Our target is a TonB C-terminal domain-containing protein from Elizabethkingia: MRNKLLYLIIIFFGVCGYSQNHIKPAIGYLHVKDILSARTQKKVDELSKCPESKDENVEILCCGAKRDVYFKEGGTYLFRLLLSQYLQFPDNINFGENTFTFIIKKNGRIGSFEMIKETDKRIRKVIKEVLRKDIFQNWSPASYYRIKVISKVTMSIYIDTDYSKYNVQ

And here is our starting design, a minibinder of 85 residues: SLTKGDLEYIIAMAKILYEDLEEKYGDELSVEEENERVYERLLKELEPEQQVELREIYNKGKKEDERTGKIRTLYELVEEYKASQ

Predicted starting complex, target first:
Amino acid sequence: MRNKLLYLIIIFFGVCGYSQNHIKPAIGYLHVKDILSARTQKKVDELSKCPESKDENVEILCCGAKRDVYFKEGGTYLFRLLLSQYLQFPDNINFGENTFTFIIKKNGRIGSFEMIKETDKRIRKVIKEVLRKDIFQNWSPASYYRIKVISKVTMSIYIDTDYSKYNVQ
Amino acid sequence: SLTKGDLEYIIAMAKILYEDLEEKYGDELSVEEENERVYERLLKELEPEQQVELREIYNKGKKEDERTGKIRTLYELVEEYKASQ
Repeated sequence: MRNKLLYLIIIFFGVCGYSQNHIKPAIGYLHVKDILSARTQKKVDELSKCPESKDENVEILCCGAKRDVYFKEGGTYLFRLLLSQYLQFPDNINFGENTFTFIIKKNGRIGSFEMIKETDKRIRKVIKEVLRKDIFQNWSPASYYRIKVISKVTMSIYIDTDYSKYNVQ
Repeated sequence: SLTKGDLEYIIAMAKILYEDLEEKYGDELSVEEENERVYERLLKELEPEQQVELREIYNKGKKEDERTGKIRTLYELVEEYKASQ
């Protein structure tokens, strides 16, 4: 009899915990800027000079050398889909566009998270904690002629009740 | 000299380096100690002429901060320098 009551209490608290209302944001597009050191830029400039190597029977892939940053297994589409699944906010959160940046490091992990525009101070912590999860730490860094570089990502999320007015998918 | 692109790289790398120090040491380091470590690490990324310019930015900033009593991070100093260009 006591075990059945305790079991009912545990189930009841679990169900009540899941009954809180949450707002899910719309996820904007990623805007990526590669950031090269001066030393790396000089080397890239040298390697971009393709034509003289043809006369020496040297095979060169100099014109196709840039690789964009890539979220492994599905690119930015998968990244945005996962963010849409993981991000949720309390229903009393302030509405609007929240813009943030982060760095894709040379090892493919996220660093240097910053809010650029925020409607509610609680949003920063939620986004930062979600982005720290291992599922979001799986990037191929950008590279130029196989030289890995860091990249700055800028993007927005939108918190509202009607998303028809935003350019999101 | 330091281009706007060089300054942007320095700012981004500085922020990463401060995060690494905070993860490793927590609150054990003063801002001044963190600044010195980040500064030394960034110099390794620069050519000699650029090192001179970063040194001037850092030393000028430290002197100003001594007068005001508010210690700015290295990336704040470089951000202000970049904005003045």

Let's look at the site. The target offers a hydrophobic patch of I35, L36, I103 and I150, with charged neighbours including K33, R39, K105 and E114. The binder's first helix lays Y9, M13 and I16 on that patch. Along the same helix, E8 pairs with target K33, K15 pairs with target E114, and E19 hydrogen-bonds to the backbone of target S112. Further along the binder, K44 and E47 hold target R39.

Every structure and outcome here is computed, and none has been confirmed by experiment. Each variant is built from the best design so far, the incumbent, and compared with it.

We begin with D6K+E45W, which is predicted to be severely damaging. In the incumbent, D6 on the first helix only grazes target A38, and E45 on the second grazes target R39. The variant cannot be placed reliably on the target. Removing acids near an arginine may be costly, but we can't separate the two changes.

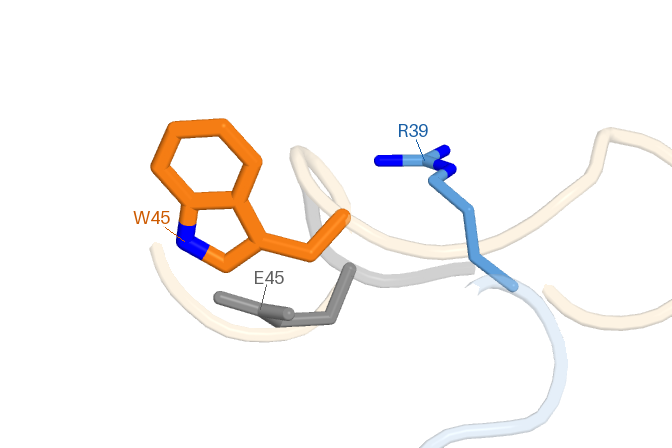
E45W near target R39, with the variant laid onto the earlier pose; the old side chain is gray, the new one orange and the target blue. These views use one predicted model apiece and draw its polar contacts as dashes; only those that persist from model to model count as bonds in the text.

With V31K+R41K, predicted affinity is higher, and this variant becomes the incumbent. Both positions lie on the binder's second helix, and neither keeps a stable contact with the target, before or after. The contacts don't explain the gain.

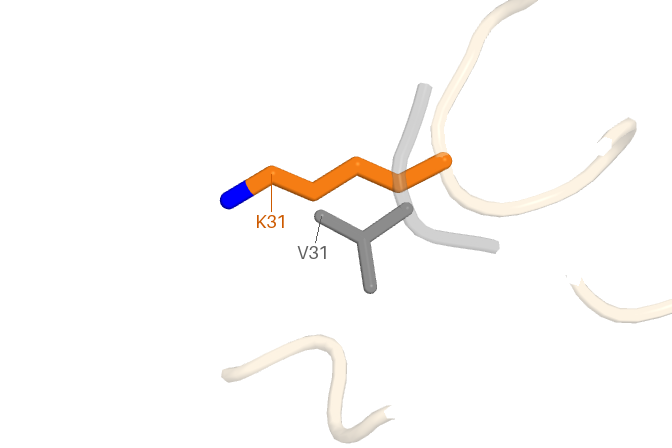
V31K, with no target residue close enough to draw.

Now take Y9E. Predicted affinity is far lower, so the incumbent stays. The tyrosine ring rests against target I35, L36 and S37, whereas glutamate leaves no dependable binding pose. Presumably a short, charged side chain is a poor cover for this largely greasy surface.

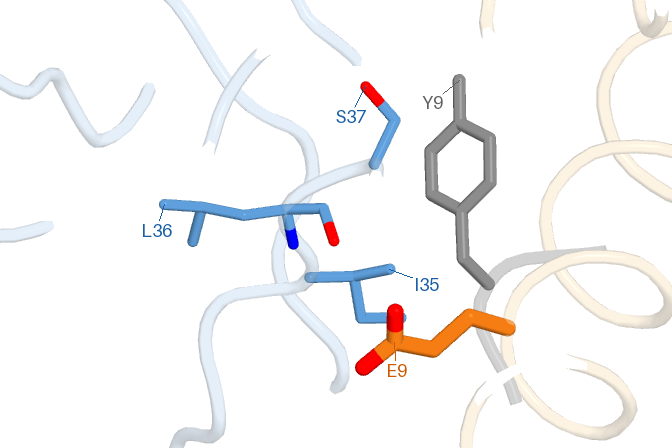
Y9E beside target I35, L36 and S37.

L46F, in the loop after the binder's second helix, is predicted to be deleterious and is dropped. The backbone hydrogen bond to target R39 survives, and the ring adds contact with target A38. So an added contact need not help; perhaps this loop accommodates an aromatic ring poorly.

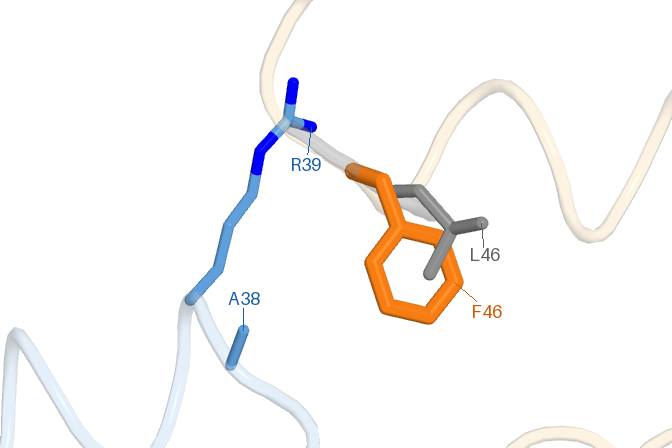
L46F beside target A38 and R39.

Back on the first helix, Y9F is predicted to be advantageous, and we carry it forward. Phenylalanine covers target I35, L36 and S37 just as tyrosine does, which suggests that the ring does the work and the hydroxyl is dispensable. Elsewhere, binder E45 gains a salt bridge to target K106, and binder E47 settles against target R39.

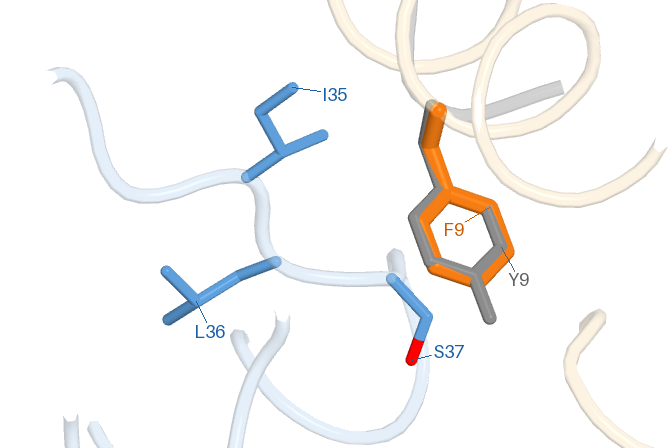
Y9F with target I35, L36 and S37.

The pair M13R+K44R is predicted to be strongly deleterious, and we leave it behind. Binder position 13 loses target I150, and position 44 trades its backbone hydrogen bond to target R39 for a glancing touch. Binder I16 also leaves target I103, and the salt bridges from binder D20 and E45 to target K105 and K106 disappear. Extra positive charge near those lysines may be unwelcome, though either change could be responsible.

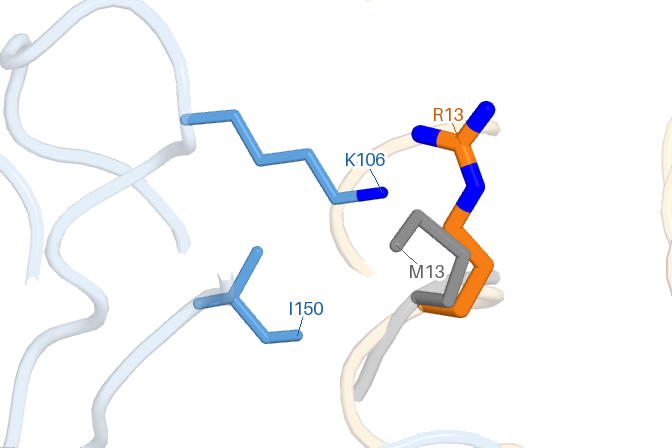
M13R near target K106 and I150.

For F9Y+A12G, predicted affinity is much lower, and neither change is kept. In the incumbent, F9 covers its patch while A12 lightly brushes target I35, I103 and I150; the variant has no trustworthy pose. We have already seen this sequence dock with Y9 and A12, so suspicion falls on glycine, which removes a methyl group and tends to destabilize helices.

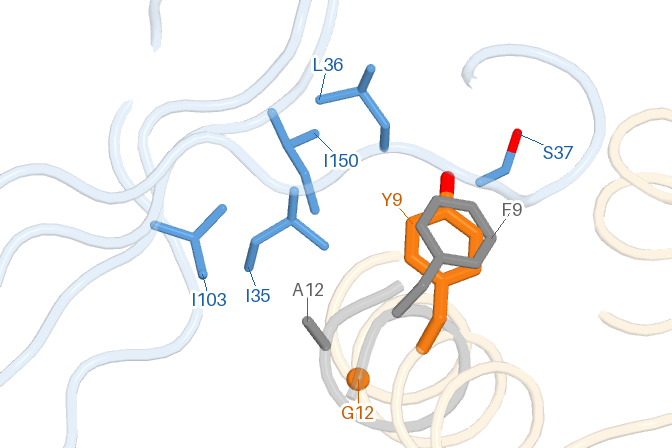
F9Y+A12G among target I35, L36, S37, I103 and I150.

Moving to the third helix, Q50V is predicted to be highly damaging, so glutamine stays. It only skims target A38, and valine makes no lasting contact. Meanwhile binder E47 gains contact with target A38 and loses its salt bridge to target R39, so the harm may be indirect.

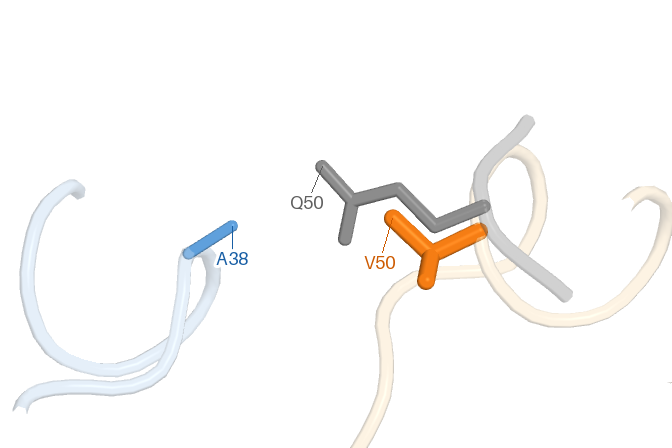
Q50V near target A38.

What about F9M? Predicted affinity is far lower, and the incumbent stands. Methionine reaches target I35 and S37 but misses L36. The interface also rearranges: binder M13 and I16 lose target I150 while picking up target S37 and G111, respectively, and binder E45 swaps target K106 for S37. Hydrophobicity alone seems insufficient here; a flat, rigid ring may seat the helix better.

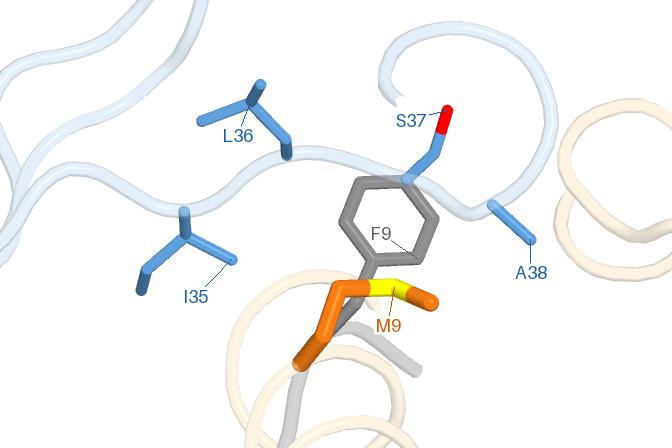
F9M beside target I35, L36, S37 and A38.

D20S, on the first helix, is predicted to be severely deleterious and is discarded. Aspartate forms a salt bridge with target K105, while uncharged serine finds no stable partner. Binder M13 also loses target I150, binder E45 loses its bridge to target K106, and binder E47 sits less snugly against target R39. The cost may lie in this wider loosening.

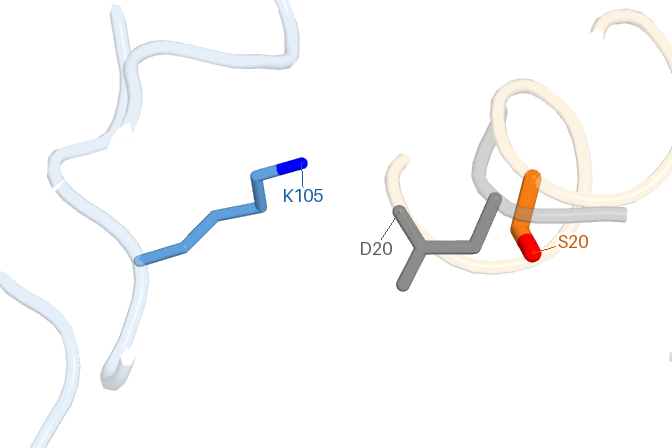
D20S near target K105.

Returning to the loop, L46Y is predicted to be very damaging, so we keep leucine. The incumbent's backbone hydrogen-bonds to target R39 here, but the variant yields no convincing pose. Both aromatic replacements have now lost to leucine, which suggests a problem of bulk or shape.

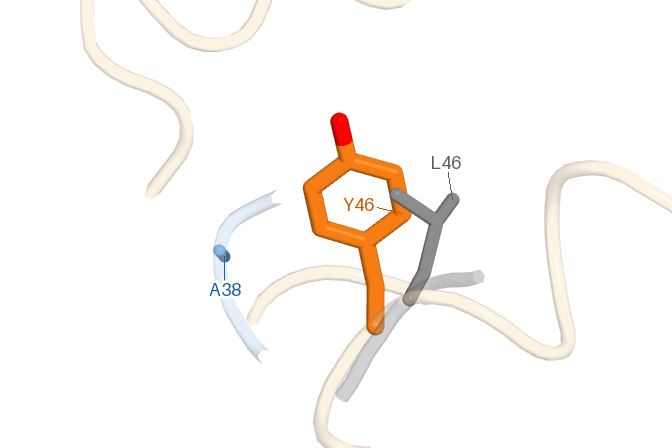
L46Y near target A38.

M13Q is predicted to be neutral, leaving the incumbent in place. Methionine leans on target I150, whereas glutamine scarcely reaches it. Binder E47 gains a salt bridge to target K42 and loses its close fit against target R39. Apparently the methionine contact can be spared, or its loss offset.

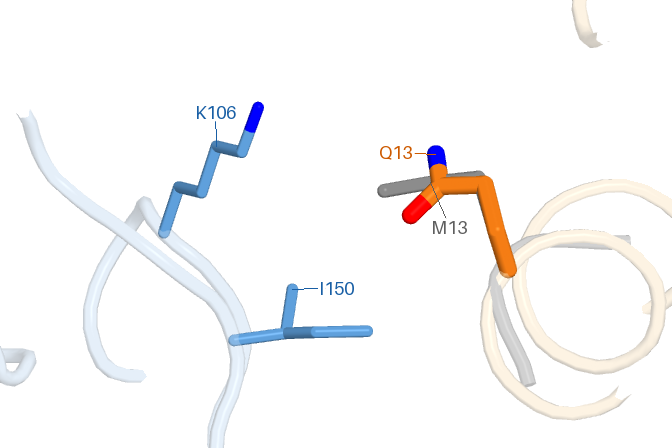
M13Q near target K106 and I150.

With the charge reversal E45R, predicted affinity is much lower, and glutamate stays. The salt bridge to target K106 gives way to a faint contact with target R39. Binder M13 and I16 lose target I150 and I103, respectively, and binder K44 loses its backbone bond to target R39. Repulsion from this basic part of the target is a plausible cause.

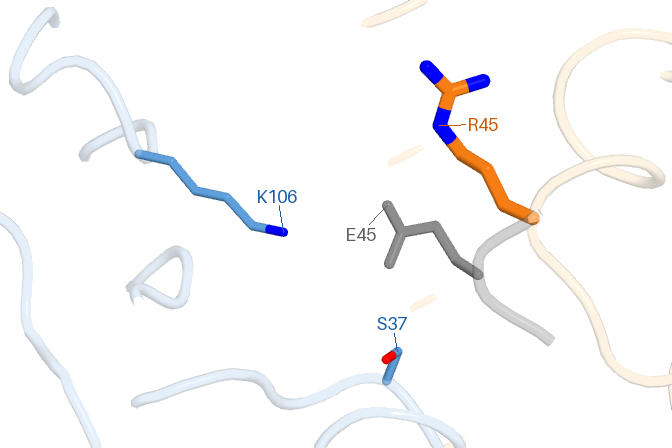
E45R near target S37 and K106.

I16L, on the first helix, is predicted to be beneficial and gives us a new incumbent. Leucine keeps isoleucine's contacts with target I103, K105 and I150 and adds target G111. Branching further from the backbone may suit both the surface and the helix. Notice that binder M13 loses target I150, and binder D20 and E45 lose their bridges to target K105 and K106. Those contacts alone, then, may not explain the earlier losses.

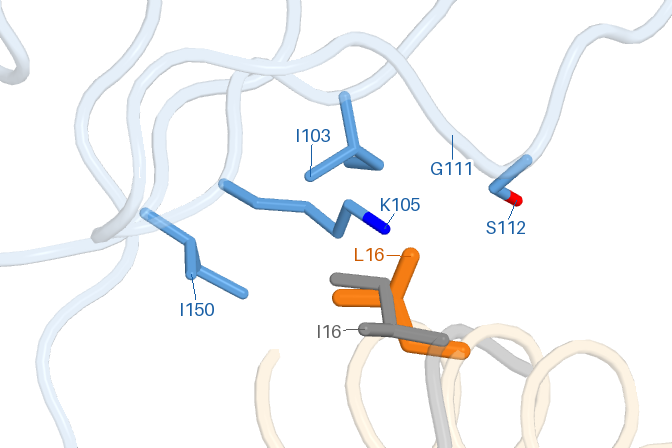
I16L among target I103, K105, G111, S112 and I150.

Q50D is predicted to be strongly deleterious, and we don't keep it. Aspartate, like glutamine, makes only marginal contact with target A38. It is shorter and charged, but the contacts offer no explanation for so large an effect.

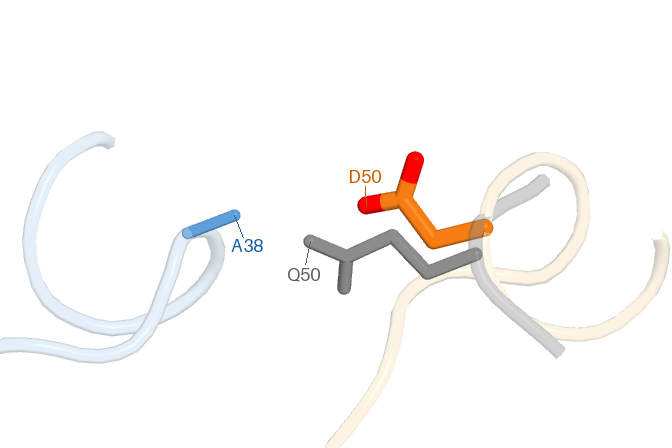
Q50D near target A38.

The best design overall carries Y9F+I16L+V31K+R41K. Its interface is modelled with confidence, and its predicted affinity is far higher than that of the start. Here is its sequence: SLTKGDLEFIIAMAKLLYEDLEEKYGDELSKEEENERVYEKLLKELEPEQQVELREIYNKGKKEDERTGKIRTLYELVEEYKASQ

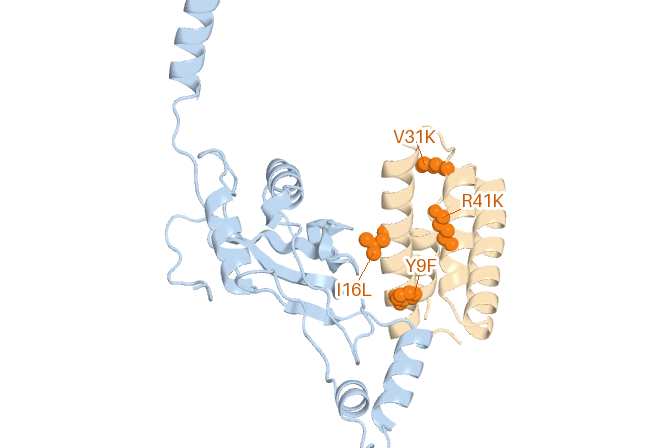
The final complex, with the target pale blue, the binder pale orange and the side chains changed by Y9F+I16L+V31K+R41K as orange spheres.

So what does this target want from a binder? The predictions favor a helix with a well-fitted hydrophobic face: phenylalanine at position 9 against target I35, L36 and S37, leucine at 16 against target I103, K105, G111 and I150, and probably alanine at 12 between them. Binder position 13 accepts either methionine or glutamine.

Around that core, binder E8, K15 and E19 make polar contacts with target K33, E114 and S112, although no variant tests them. Target R39 is held by the backbone of binder K44 and L46 and by the acid of binder E47. The predictions also favor keeping the binder's D20, E45 and Q50, even though none is a main contact in the final complex.

On the binder, they argue against a charged or flexible replacement for the ring at 9, aromatic side chains at 46, arginine at 45, and probably glycine at 12. In short, the predictions favor close hydrophobic fit at the centre, with acids kept near the target's basic residues.